Mutating a nanobody against a KTSC domain protein

The target is a KTSC domain-containing protein from an unclassified Pseudomonas.

Target sequence: MQRYKNLSGESGVIAFEIREGAILIEFHDQSLYLYNTEKPGTAALAQLQKLANAGQGLNSYITRHIGKNYFDKIR

Starting nanobody, numbered sequentially rather than by an antibody scheme: QVQLVESGGGVVQPGRSLRLSCAASGSISSIYSMGWYRQAPGKQRELVASISIGSGSTNYADSVKGRFTISRDNSKNTMYLQMNSLKPEDTAVYYCYAASINFKSAYSVTINYYWGQGTQVTVSS

All structures and binding effects here are model predictions, and experiments might show something different.

Q: How does Tyr32Arg + Ser52Asp change the starting nanobody, the first parent sequence?

A: The variant is predicted to bind much more weakly, with no reliable pose. In the parent, CDR1 Tyr32 packs against target Met1, Glu26 and Leu32 and hydrogen-bonds to target Arg75, while CDR2 Ser52 hydrogen-bonds to target Glu26. Both new charges may meet like charges.

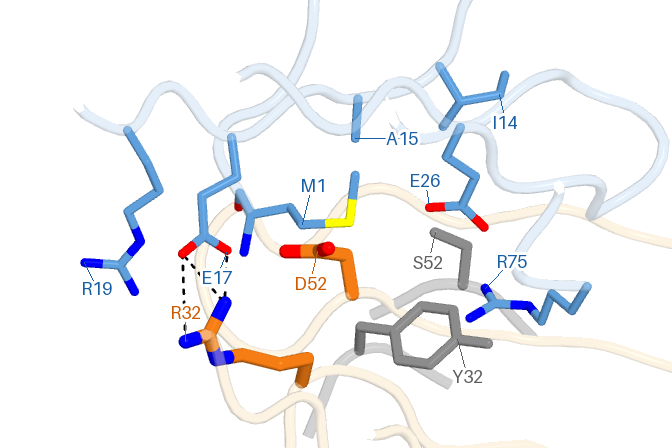
Tyr32Arg + Ser52Asp near target Met1, Glu26 and Arg75, with old side chains gray, new ones orange and target residues blue. Throughout, dashed lines are the polar contacts of just the one model drawn; the description keeps to bonds found in a majority of the models.

Q: What does Ser57Tyr + Ile101Thr + Phe103His do?

A: It is expected to hurt badly, and no dependable complex emerges. Ser57 only grazes the target, but in CDR3, Ile101 covers target Met1 and Leu24, and Phe103 covers target Arg19, Ala22 and Leu24. Smaller, more polar replacements probably suit this largely hydrophobic patch poorly.

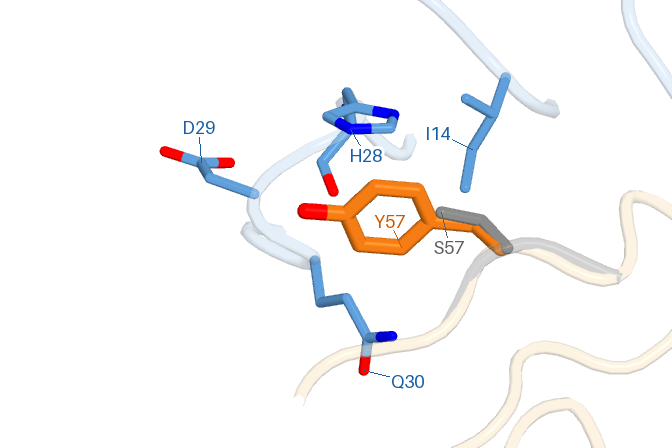
Ser57Tyr laid onto the parent pose, near target Ile14, His28 and Gln30.

Q: How does Ile101Phe + Tyr107His fare?

A: Predicted binding is about unchanged, and the parent stays. Phe101 keeps the isoleucine's contacts and adds target Glu17. CDR3 Tyr107 packs against target Asn36 and Phe71 and hydrogen-bonds to Thr37, whereas histidine retains only Phe71. Gains and losses may cancel.

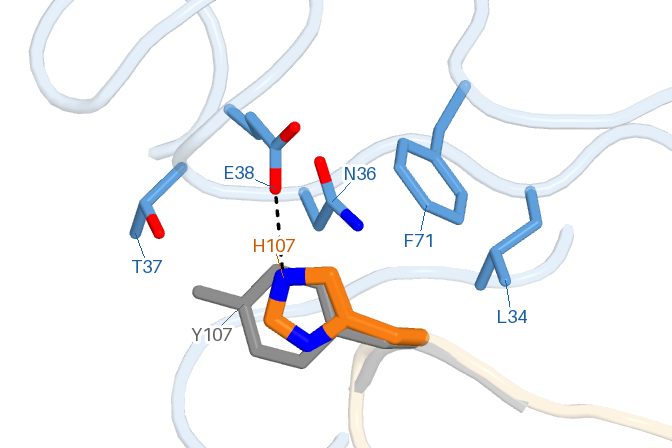
Tyr107His beside target Asn36, Thr37 and Phe71.

Q: What follows from Tyr107Ile + Tyr113Arg?

A: The pair is predicted to impair binding severely, leaving the pose uncertain. Isoleucine cannot make Tyr107's side-chain hydrogen bond. CDR3 Tyr113 lies at the edge of target Arg75, which could repel an arginine.

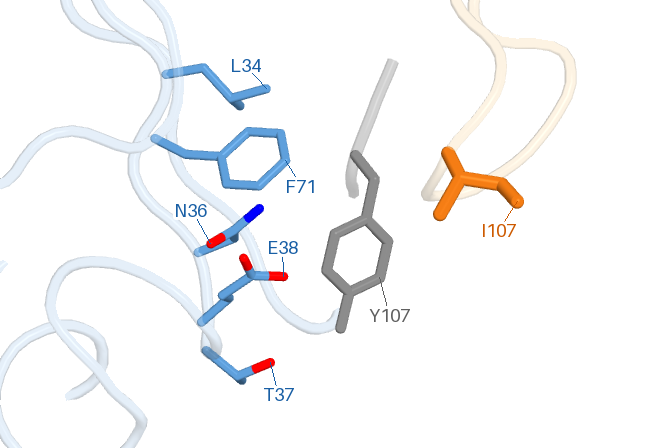
Tyr107Ile laid onto the parent pose, near target Asn36, Thr37 and Phe71.

Q: What is the effect of Gly54Ser + Tyr107Glu?

A: Much weaker binding is predicted, without a trustworthy pose. CDR2 Gly54 merely brushes target Arg3, and glutamate removes the ring resting on target Asn36 and Phe71. This trial cannot separate the two effects.

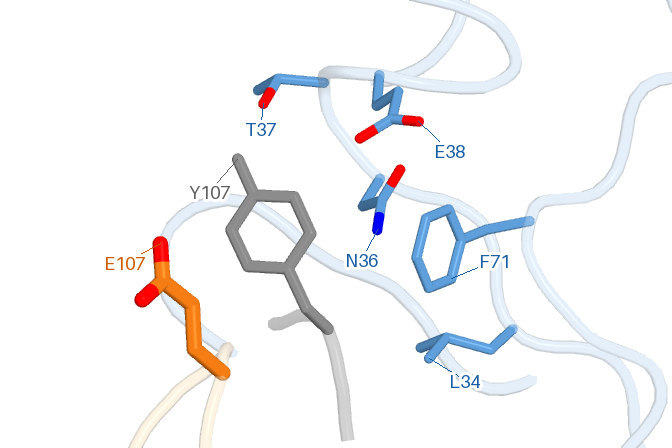
Tyr107Glu laid onto the parent pose, near target Asn36, Glu38 and Phe71.

Q: What happens with Gly54Ala + Tyr113Met?

A: This variant is predicted to bind more tightly and becomes the parent sequence. Ala54 packs against target Met1, a plausible use for a small nonpolar group, while Met113 makes no lasting contact. Elsewhere, binder Asn59 gains a hydrogen bond to the backbone of target His28, and Tyr32 replaces Ile111 in packing against target Arg75.

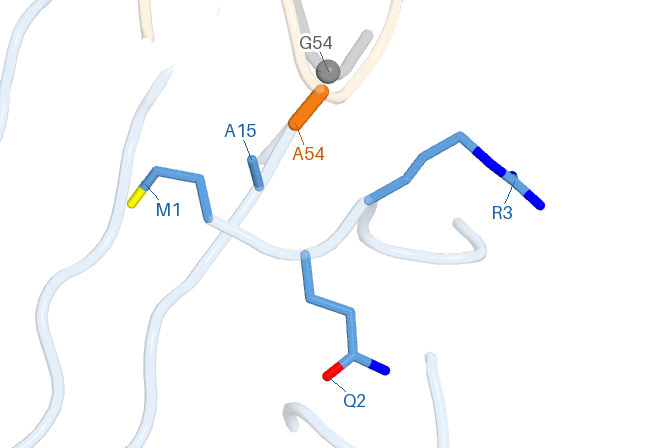
Gly54Ala near target Met1 and Arg3.

Q: How does Ser55Gly + Tyr107Glu compare with this parent?

A: It is expected to make little difference and is not kept. Gly55 loses most of the serine's packing on target Ile14, Glu107 holds only target Phe71, and binder Ser57 gains contacts with target His28. Glutamate is thus tolerable at 107 in this setting, so it may not alone explain the earlier loss.

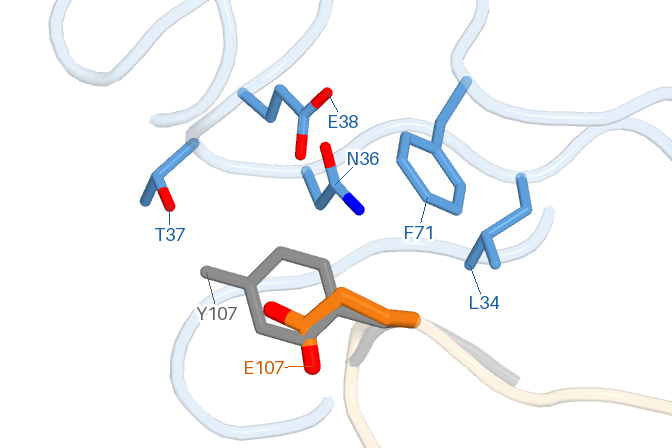
Tyr107Glu beside target Asn36, Glu38 and Phe71.

Q: What does Tyr32Thr + Phe103Tyr + Val109Asn do?

A: It is expected to hurt greatly, and the nanobody cannot be placed reliably. Threonine removes the ring lying on target Glu26, Leu32 and Arg75. CDR3 Val109 sits among target Leu24, Leu34 and Ile74, probably a poor home for a polar amide. The effect of Tyr103's added hydroxyl is unresolved.

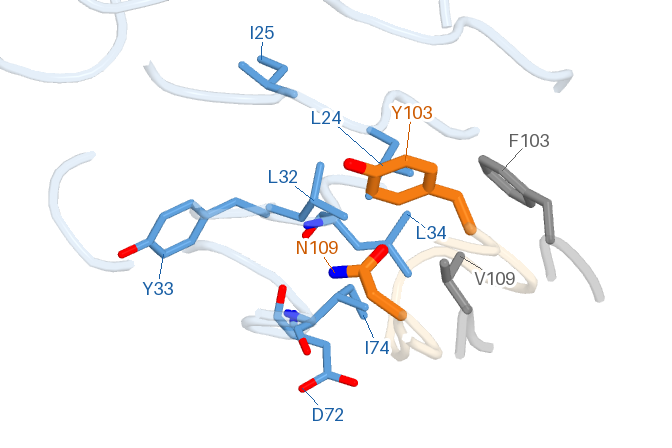
Phe103Tyr + Val109Asn laid onto the parent pose, near target Leu24, Leu34 and Ile74.

Q: How does Ser33Asp + Tyr97Thr + Phe103His fare?

A: Binding is predicted to be greatly impaired, with no convincing pose. In the parent, CDR1 Ser33 hydrogen-bonds to target Gln30, and Tyr97 just reaches target Arg75. His103 has now accompanied two large losses, which casts suspicion on it without isolating it.

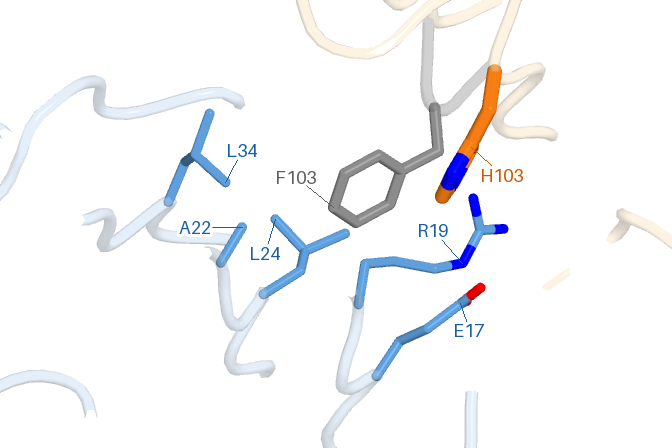
Phe103His laid onto the parent pose, near target Arg19, Ala22 and Leu24.

Q: What comes of Phe103Gln + Tyr107Asn?

A: The variant is predicted to bind far more weakly, and its placement is unclear. Two CDR3 rings become polar amides, likely sacrificing packing on target Leu24 and Phe71 together.

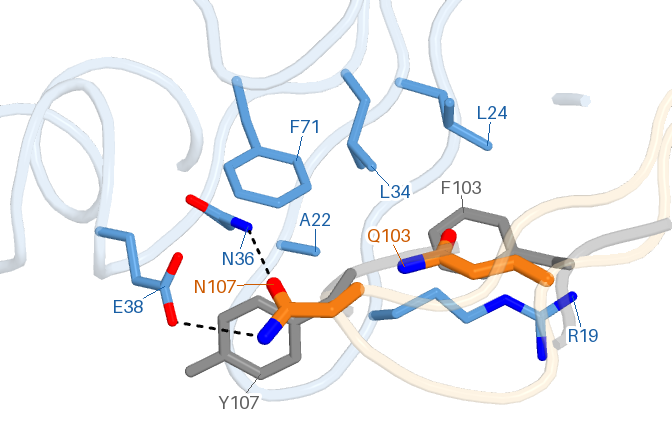
Phe103Gln + Tyr107Asn near target Arg19, Leu24, Asn36 and Phe71.

Q: What is the result of Phe103Leu + Tyr107His?

A: These mutations are predicted to impair binding sharply. Leu103 contacts target Glu17 and Arg19, with a backbone hydrogen bond to the latter, but leaves Ala22 and Leu24. His107 keeps target Phe71 and trades Asn36 and Thr37 for Glu38. Binder Ile101 also loses target Met1. Because His107 was tolerated earlier, reduced coverage at 103 is the likelier cause.

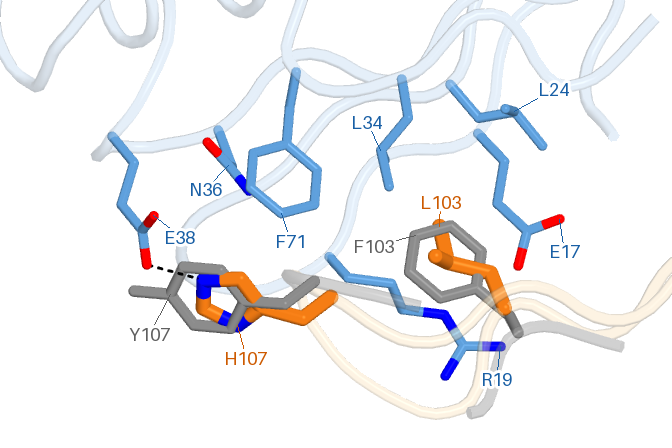
Phe103Leu + Tyr107His near target Arg19, Leu24, Glu38 and Phe71.

Q: What does Phe103Trp + Met113Asp do?

A: It is predicted to improve binding and gives the new parent sequence. Trp103 keeps target Arg19, Ala22 and Leu24, extends to Leu34 and Glu17, and hydrogen-bonds to Glu17. Its broad ring and NH group seem suited to a hydrophobic patch with a charged rim. Asp113 forms a salt bridge with target Arg75, which exchanges its Tyr32 contacts for packing with Ile111. Either mutation could supply the gain.

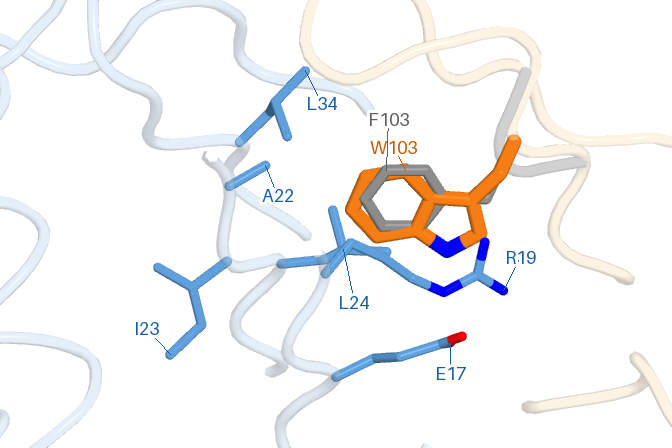
Phe103Trp among target Glu17, Arg19, Ala22, Leu24 and Leu34.

Q: How does Ala106Phe + Tyr107Lys compare?

A: No clear change in binding is predicted, so the parent stands. Phe106 preserves the backbone hydrogen bond to target Asn36 and adds packing there. Lys107 gives up target Asn36 and Thr37 but keeps Phe71 and forms a salt bridge with Glu38, apparently an even exchange.

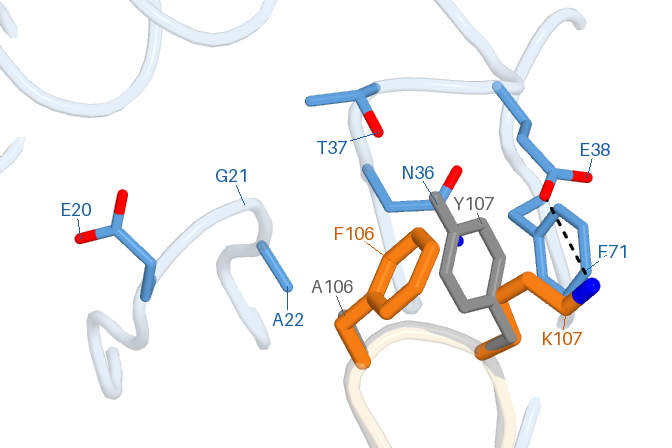
Ala106Phe + Tyr107Lys near target Asn36, Glu38 and Phe71.

Q: What is the effect of Tyr32Asn + Ile51Met?

A: The variant is predicted to bind more weakly. Asn32 hydrogen-bonds to target Glu26 and Arg75 but loses the ring's packing on Glu26 and Leu32, and binder Ile111 slips off Arg75. Position 51 only skims target Gln30 before and after, suggesting that the lost packing outweighs the new hydrogen bonds.

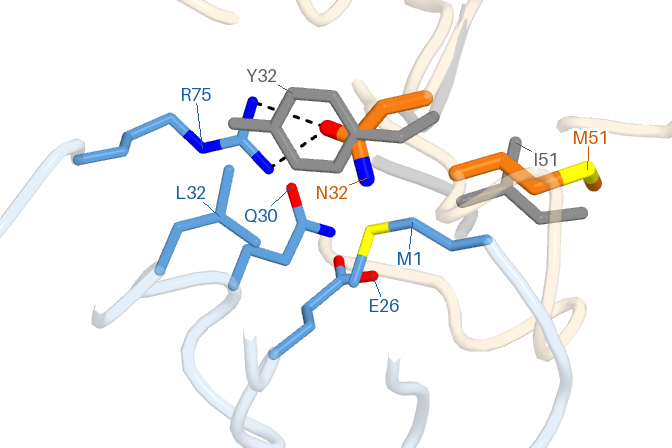
Tyr32Asn + Ile51Met near target Glu26, Gln30, Leu32 and Arg75.

Q: What happens with Ser52Lys + Ala99Leu + Asp113Ala?

A: The combination is expected to hurt badly, and the nanobody docks differently. Ser52's hydrogen bond to target Glu26 and Asp113's salt bridge both vanish. Lys52 instead meets target Phe71 and Asp72, and Leu99, previously without steady contact, reaches target Leu34. These contacts belong to another pose and do not appear to repay the losses.

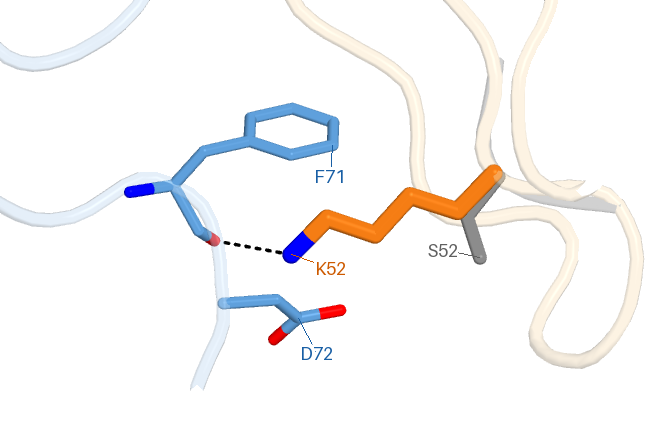
Ser52Lys near target Phe71 and Asp72, with the old binder laid onto the new pose.

Q: How does Ser33Leu + Ser108Glu + Ile111Val fare?

A: It is expected to help, and all three mutations are kept. Leu33 packs against target Gln30 in place of a hydrogen bond. Position 108 remains at the fringe of target Leu34, and Val111 keeps target Arg75 while losing Ile74. The contacts do not clearly explain the gain.

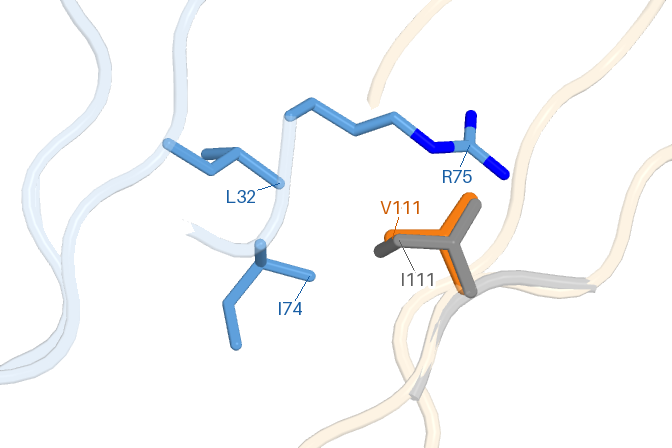
Ile111Val near target Leu32, Ile74 and Arg75.

The best design carries Ser33Leu + Gly54Ala + Phe103Trp + Ser108Glu + Ile111Val + Tyr113Asp. It is predicted to bind much more tightly than the starting nanobody, with a confidently modelled interface.

Final sequence: QVQLVESGGGVVQPGRSLRLSCAASGSISSIYLMGWYRQAPGKQRELVASISIASGSTNYADSVKGRFTISRDNSKNTMYLQMNSLKPEDTAVYYCYAASINWKSAYEVTVNDYWGQGTQVTVSS

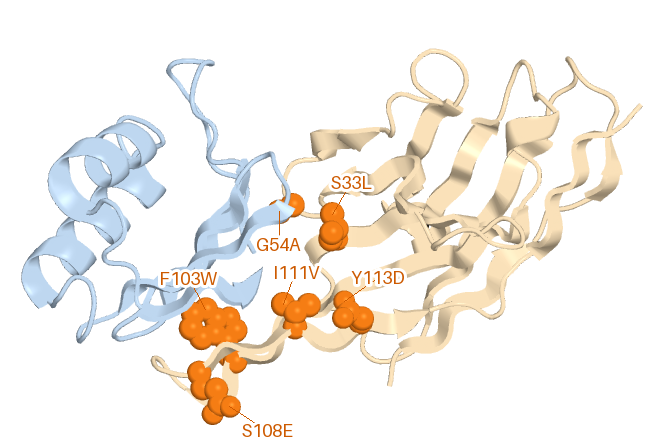
The final complex, with the target pale blue, the binder pale orange and side chains that differ from the start as orange spheres.

The predictions favor a binder that covers the target's hydrophobic strand residues Leu24, Leu34 and Ile74, using nonpolar side chains at 101 and 109 and a broad tryptophan at 103 that also hydrogen-bonds to target Glu17. Around this core they favor Tyr32 against target Glu26 and Leu32, a small hydrogen-bonding serine at 52 for target Glu26, alanine at 54 against target Met1, leucine at 33 against target Gln30, and valine at 111 with an acid at 113 for target Arg75. Position 107 is more permissive: tyrosine is retained, but histidine, glutamate and lysine can each keep contact with target Phe71.

The predictions argue against smaller side chains at 103, removing the ring at 32, charges at 52, a polar residue at 109 and a positive charge facing target Arg75. Since every trial combines mutations, these preferences are inferences, best supported at 32 and 103, where several variants agree.